A valine on an exposed strand of the target sits at the centre of this site, offering a hydrophobic side chain between neighbours whose backbone can pair with another strand. The target is a fibronectin type-III domain-containing protein from Lactobacillales, and its partner here is a 94-residue minibinder.

Target sequence: MHPNAPQNVTGVLNDGSISLSWDAVPKAQAYVIHYSNANQSDPHDATMMGYSEKTSWTLAAEDVPTLEPGNKIYLYVQAYNVLGKGKDEIEKARYLHDGPFIGSAWSRSVVLIKK

Starting binder sequence: NLASNANGHIPQSIRDIAKRVIAMYPQGKSSESEIMEYARKNGIQLISMVIYDEDGEKYADVHVEDKDGNEYIGKFKVEYENGKPVATFLEKLN

Co-folded model of the target and the binder:
Amino acid sequence: MHPNAPQNVTGVLNDGSISLSWDAVPKAQAYVIHYSNANQSDPHDATMMGYSEKTSWTLAAEDVPTLEPGNKIYLYVQAYNVLGKGKDEIEKARYLHDGPFIGSAWSRSVVLIKK
Amino acid sequence: NLASNANGHIPQSIRDIAKRVIAMYPQGKSSESEIMEYARKNGIQLISMVIYDEDGEKYADVHVEDKDGNEYIGKFKVEYENGKPVATFLEKLN
């Protein structure tokens, strides 16, 4: 049985960095964050991944896709009932994404607009 | 300046919640979880906040949804009083 989609996802864009927070999903052990380059709103284009074992996640400003004023970045959170495995966050996300695990539906998008 | 009629487009209770959210954020231990919980306790969902500088002034655009599903995006000017942020509502953006 797969977990429920994460709810109440909140995003903050401040000083070039992105922070996300959401409600804990029952039985979830880990979360994969999906995002894309600026102005790509189609979920199928959200091929970049983040990983968290908490209910929050931060992307440092130097890792955020380049944003010009007016650009938008779309982010989604997906829950898994299994921990990622690997030596770093990228490998852990890939383990879940490429493995035989059934993740939740993705959250509604968080849209952050560069001013 | 009341020319925009912005106060009539976002209820004052929602503007006051957003001002508090802005004031809580970057208060050391104030996290997205804490501002999210504050908003929820007051009957709104915080969807996003974008903090930026424009022409030497600091602003925050705050996106919220109330219990009825109405969404509001408000622009606030952020100033500092004794090192503490104070937000003033400027206009509705949506």

Every structure and binding outcome below is computed, and none is measured.

That valine is Val12. In the starting model, the binder's first strand pairs with the backbone of target Gly11 and Leu13, while its first two helices reach Val12 and nearby residues. Salt bridges form with target Asp23, Arg108 and Lys115. Each step alters the running best, initially the starting binder, and replacements are carried forward only if they improve the prediction.

Step 1. Binder Arg40, in the second helix, forms a salt bridge with target Asp23. Does p.Arg40His give better predicted affinity than the running best has?

Prediction: No, about equal affinity. Histidine makes no steady target contact, while binder Glu32 gains a contact with target Ser21 and binder Met36 with target Asn8. The salt bridge may contribute little, or these gains may offset its loss.

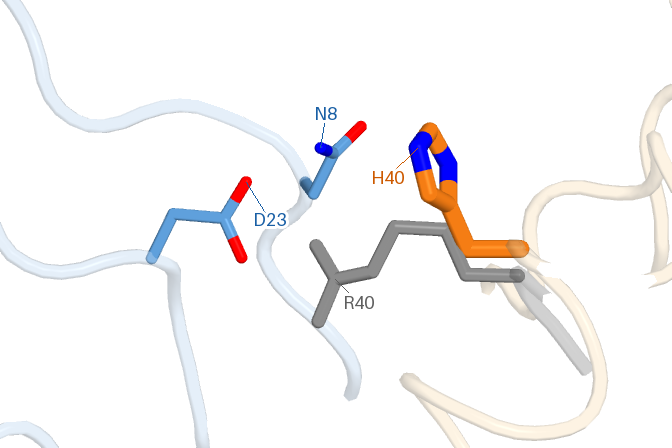
The p.Arg40His replacement, with the old side chain in gray, the new one in orange, and target Asn8 and Asp23 in blue. Only one of the repeated predictions is pictured each time, with dashes for its possible hydrogen bonds; the text counts only contacts that most of the models share.

Step 2. Binder Pro26, in the first helix, has no steady contact with the target. Is predicted binding lost with p.Pro26Leu?

Prediction: No, it improves, and the replacement is carried forward. Leucine makes no steady contact either, and binder Glu32 stops touching target Val12, so the contacts do not explain the gain. Removing a proline may help the helix hold its shape.

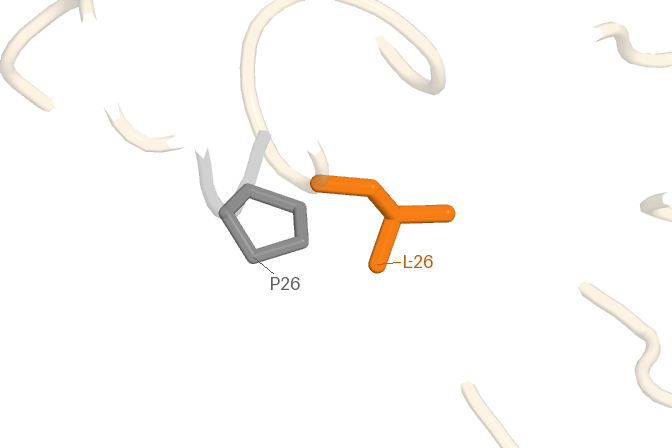
The p.Pro26Leu replacement, with no target residue near enough to draw.

Step 3. Binder Met49, in the first strand, rests against target Val12 and forms backbone hydrogen bonds with Gly11 and Leu13. Evaluate the effect of p.Met49Phe on predicted affinity.

Prediction: Affinity decreases. Phenylalanine keeps the same contacts, and binder Ser48 now presses against target Gly11, so no lost contact accounts for the decline. A rigid ring may fit beside Val12 less comfortably than a flexible chain.

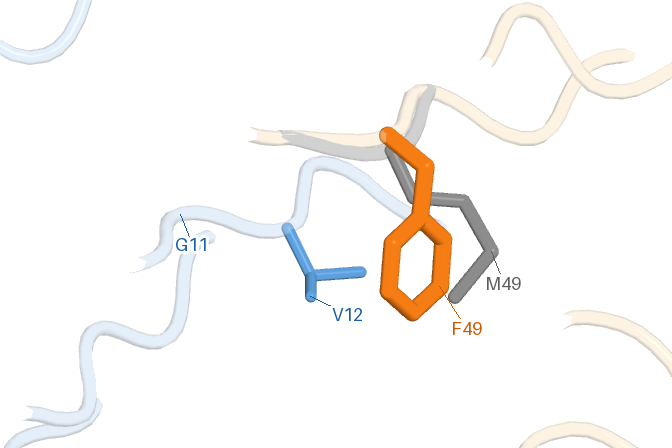
The p.Met49Phe replacement beside target Gly11 and Val12.

Step 4. Binder Tyr52, in the first strand, lies against target Lys115. True or false: relative to the running best, p.Tyr52Arg is expected to favor binding.

Prediction: False; it would strongly disfavor binding. The binder can no longer be placed on the target with confidence. A likely reason is that an aromatic surface suited to lysine's hydrocarbon chain gives way to a repelling positive charge.

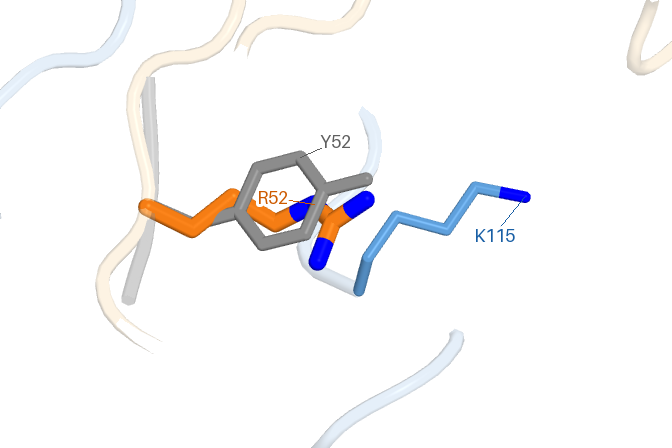
The p.Tyr52Arg replacement with target Lys115.

Step 5. Binder Met49 still covers target Val12 from within the paired strand. Does p.Met49Asn give better predicted affinity than the running best has?

Prediction: No, far poorer affinity. No reliable arrangement of the complex emerges. Asparagine is short and polar, which probably makes it a poor cover for valine, and its low preference for strands may also weaken the pairing.

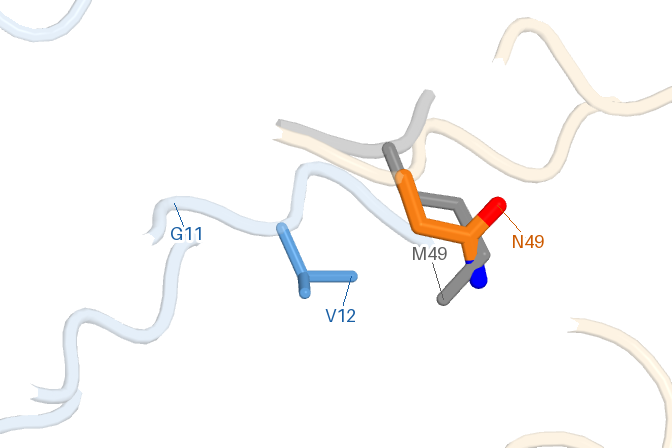
The p.Met49Asn variant laid onto the earlier design's pose, with target Gly11 and Val12.

Step 6. Binder Tyr52 remains alongside target Lys115. Is predicted binding lost with p.Tyr52Glu?

Prediction: Yes, binding declines sharply. Glutamate touches Lys115 and hydrogen-bonds to its backbone, and binder Val50 and Asp61 also pack against it, but binder Lys75 now brings a like charge close. Since both charges fare badly at position 52, loss of the aromatic ring is a plausible common cause.

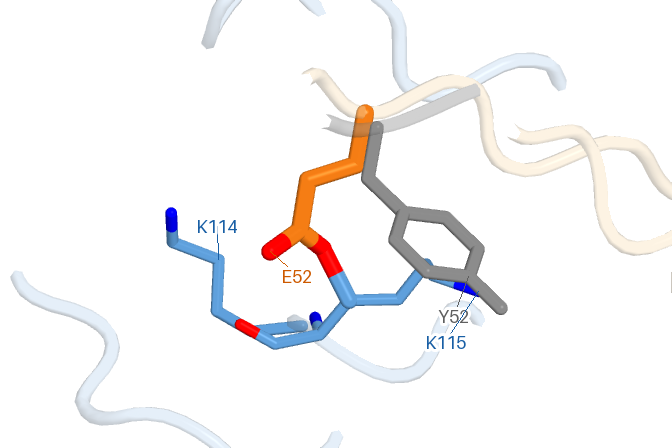
The p.Tyr52Glu replacement near target Lys114 and Lys115.

Step 7. Binder Tyr25, in the first helix, contacts target Val12 and Asn14. Evaluate the effect of p.Tyr25Val on modelled affinity.

Prediction: Affinity decreases. Valine only grazes those two residues, suggesting that it is too short to fill the space. Elsewhere, binder Met36 gains a contact with target Asn8, and binder Glu71 loses its salt bridge to target Arg108.

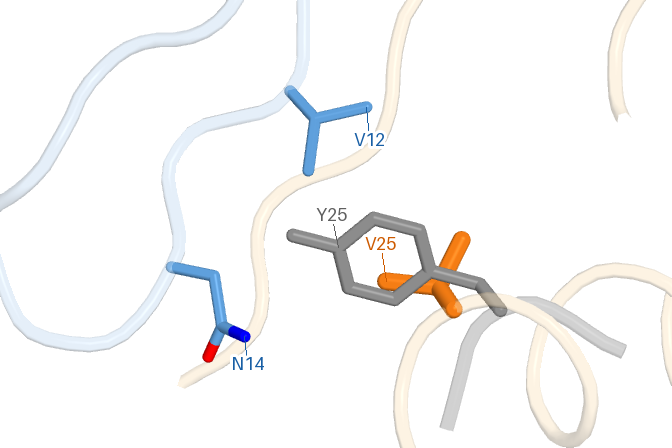
The p.Tyr25Val replacement with target Val12 and Asn14.

Step 8. In the first strand, binder Ser48 lightly brushes target Gly11, Val111 and Leu112, while binder Ile51 pairs with the backbone of target Leu13 and touches Asn14. True or false: p.Ser48Thr together with p.Ile51Phe is expected to favor binding.

Prediction: False; the pair would strongly disfavor binding. The binder's placement becomes too uncertain to read contacts from. Added bulk may crowd the paired strands, though neither replacement can be blamed alone.

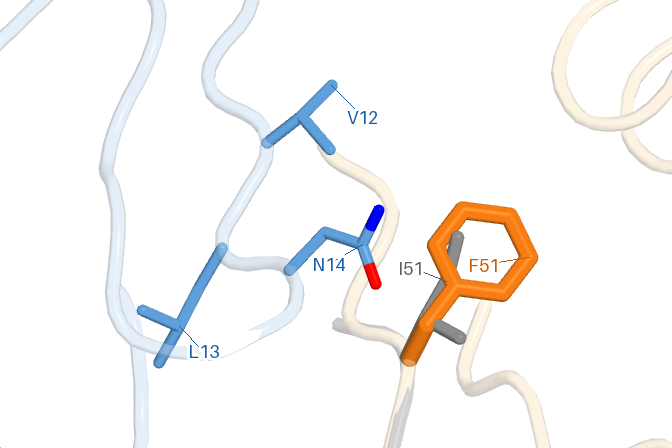
The p.Ile51Phe replacement, with the variant laid onto the earlier design's pose, beside target Val12, Leu13 and Asn14.

Step 9. Binder Met36, in the second helix, lies against target Thr10, Ser21 and Trp22. Does p.Met36Lys improve on the predicted affinity of the running best?

Prediction: No, affinity is about equal. Lysine keeps the Thr10 contact and hydrogen-bonds to Thr10, Ser21 and the backbone of Asn8 and Ser21. These bonds may only repay the lost packing and the cost of drawing a charge out of water.

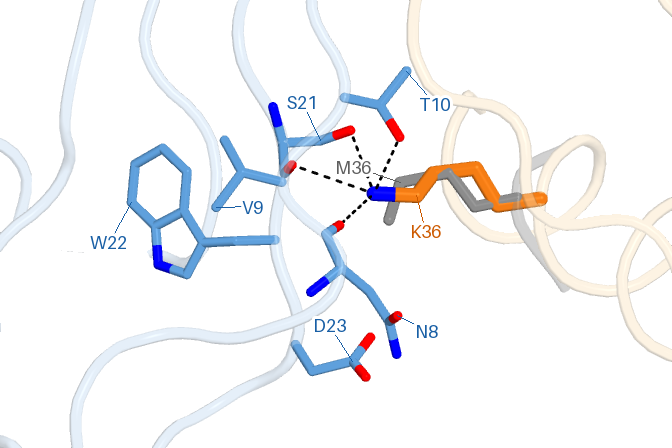
The p.Met36Lys replacement among target Asn8, Val9, Thr10, Ser21, Trp22 and Asp23.

Step 10. In the running best, binder Glu32 of the second helix hydrogen-bonds to target Ser19 and Ser21. Is predicted binding lost with p.Glu32Leu?

Prediction: No, it strengthens, and Leu32 joins Leu26 in the running best. Leucine settles against target Val12, Ser19, Leu20 and Ser21, although binder Met36 loses touch with target Trp22. Despite its serines, this patch seems to reward hydrophobic cover more than hydrogen bonds from a charged group.

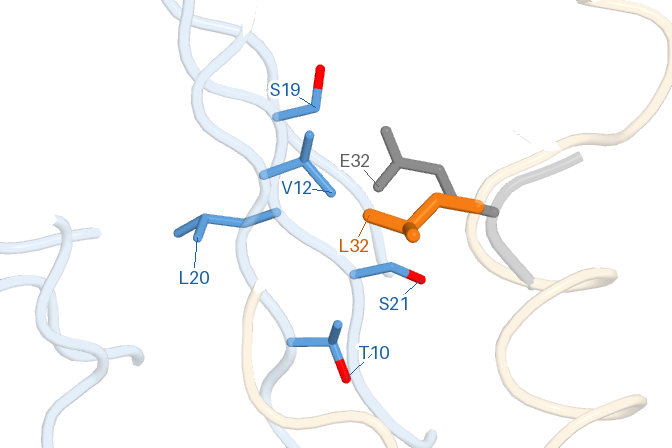
The p.Glu32Leu replacement with target Thr10, Val12, Ser19, Leu20 and Ser21.

Step 11. In the first helix, binder Ile17 makes no steady target contact, while binder Tyr25 touches target Val12 and Asn14. Evaluate the combined effect of p.Ile17Thr and p.Tyr25Ile on predicted affinity.

Prediction: Affinity increases, and both replacements are carried forward. Thr17 has no steady contact either, and Ile25 packs against Val12 alone. Isoleucine's extra carbon may supply the reach that valine lacks, but Leu32 is now present too, and the gain cannot be assigned to either replacement separately.

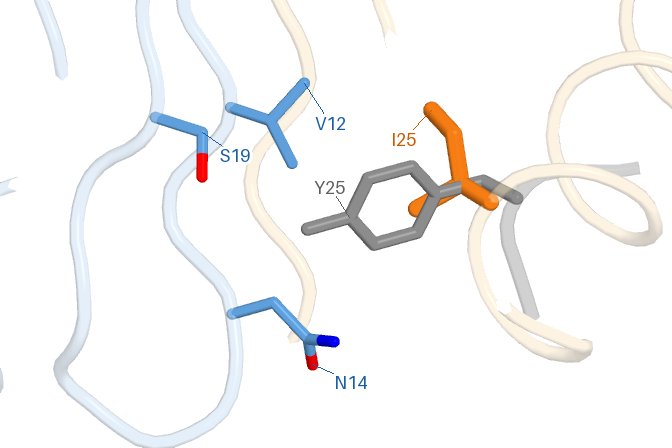
The p.Tyr25Ile replacement near target Val12, Asn14 and Ser19.

Step 12. Binder Asp61, in the second strand, forms a salt bridge with target Lys115. True or false: relative to the running best, p.Asp61Trp is expected to favor binding.

Prediction: False; binding would be essentially unaffected. Tryptophan lies against Lys115, and this packing may roughly compensate for the lost charge pair.

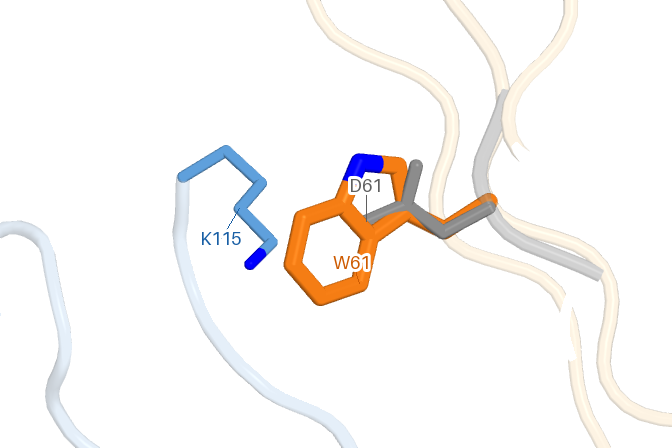
The p.Asp61Trp replacement beside target Lys115.

Step 13. Binder Ser48 makes only glancing contact with target Gly11, Val111 and Leu112. Does p.Ser48Met give better predicted affinity than the running best has?

Prediction: No, poorer affinity. Methionine does pack against Leu112, but fitting it in may strain the neighbouring strand pairing. A preference for a small residue here would also fit the result for the pair containing p.Ser48Thr.

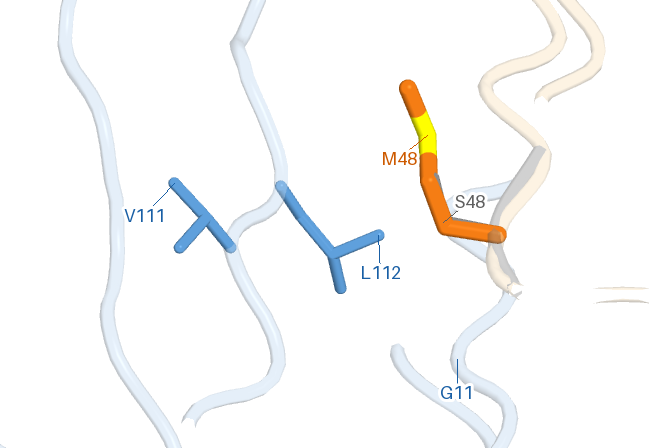
The p.Ser48Met replacement with target Gly11, Val111 and Leu112.

Step 14. In the first strand, binder Leu46 touches target Thr10 and hydrogen-bonds to it through its own backbone, while binder Met49 covers target Val12 and pairs with Gly11 and Leu13. Is predicted binding lost with p.Leu46Ile plus p.Met49Val?

Prediction: No, it is preserved, though without a gain to carry forward. Both new residues keep the old contacts. Isoleucine and valine are hydrophobic and well suited to strands, which probably lets them do the same work.

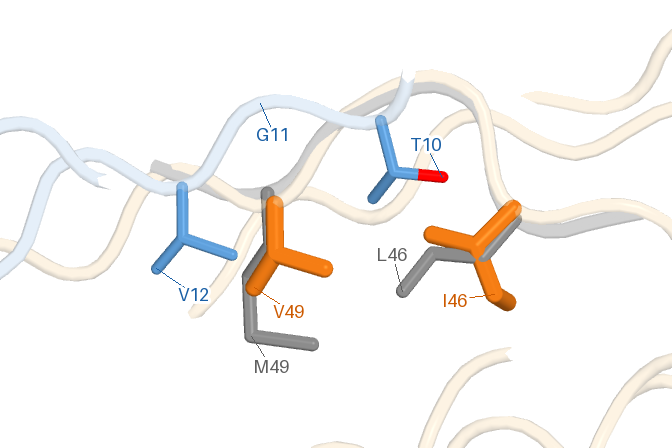
The p.Met49Val and p.Leu46Ile replacements along target Thr10, Gly11 and Val12.

Step 15. Binder Leu32 covers target Val12, Ser19, Leu20 and Ser21. Evaluate the effect of p.Leu32Asp on computed affinity.

Prediction: Affinity decreases greatly. Aspartate retains only the Ser21 contact, and binder Met36 loses its packing against target Thr10. A short, charged side chain probably leaves the hydrophobic patch uncovered, consistent with leucine's advantage over glutamate.

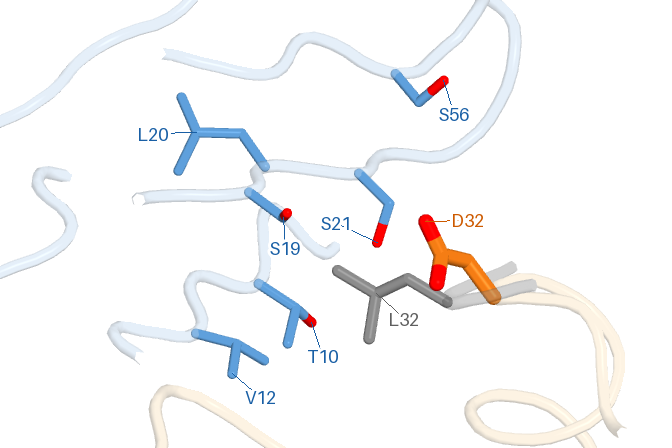
The p.Leu32Asp replacement with target Thr10, Val12, Ser19, Leu20, Ser21 and Ser56.

Step 16. Binder Ile47, in the first strand, shares a backbone hydrogen bond with target Gly11. True or false: relative to the running best, p.Ile47Met is expected to favor binding.

Prediction: False; binding would be about the same. Methionine keeps that bond, and the side chain probably matters little because the contact runs through the backbone.

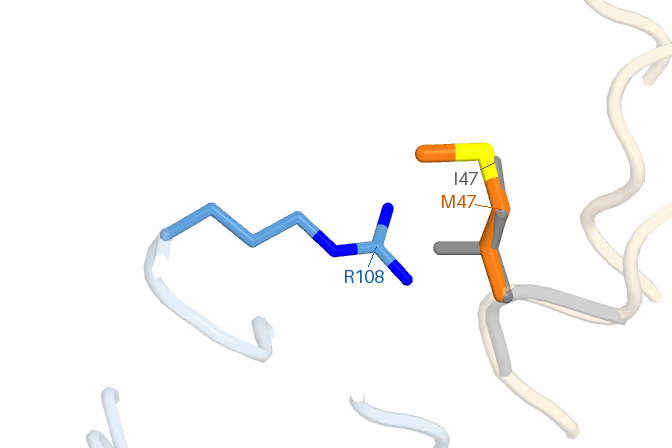
The p.Ile47Met replacement with target Arg108.

The best design overall comes from step 11 and carries p.Ile17Thr, p.Tyr25Ile, p.Pro26Leu and p.Glu32Leu. Its predicted binding is far better than that of the starting binder, and its interface is modelled with confidence.

Final binder sequence: NLASNANGHIPQSIRDTAKRVIAMILQGKSSLSEIMEYARKNGIQLISMVIYDEDGEKYADVHVEDKDGNEYIGKFKVEYENGKPVATFLEKLN

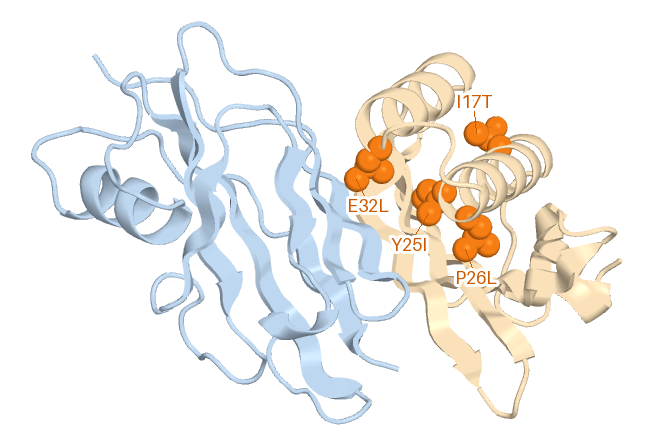
The whole final complex, with the target in pale blue, the binder in pale orange and side chains that differ from the start as orange spheres.

The predictions favor a binder whose strand, through positions 46 to 51, hydrogen-bonds along target Thr10, Gly11 and Leu13, with aliphatic side chains gathered around target Val12. On the binder, that means leucine at 32, methionine at 49 (or valine, tested alongside Ile46), and enough reach at 25, as with isoleucine (tested alongside Thr17). They also favor tyrosine at 52 against target Lys115, a small residue at 48, and leucine over proline at 26. Binder positions 36, 40, 47 and 61 each tolerate the one alternative tried.

The predictions disfavor acidic residues at binder position 32, either charge at 52, phenylalanine or asparagine at 49, valine at 25, and added bulk at 48, whether alone or together with phenylalanine at 51.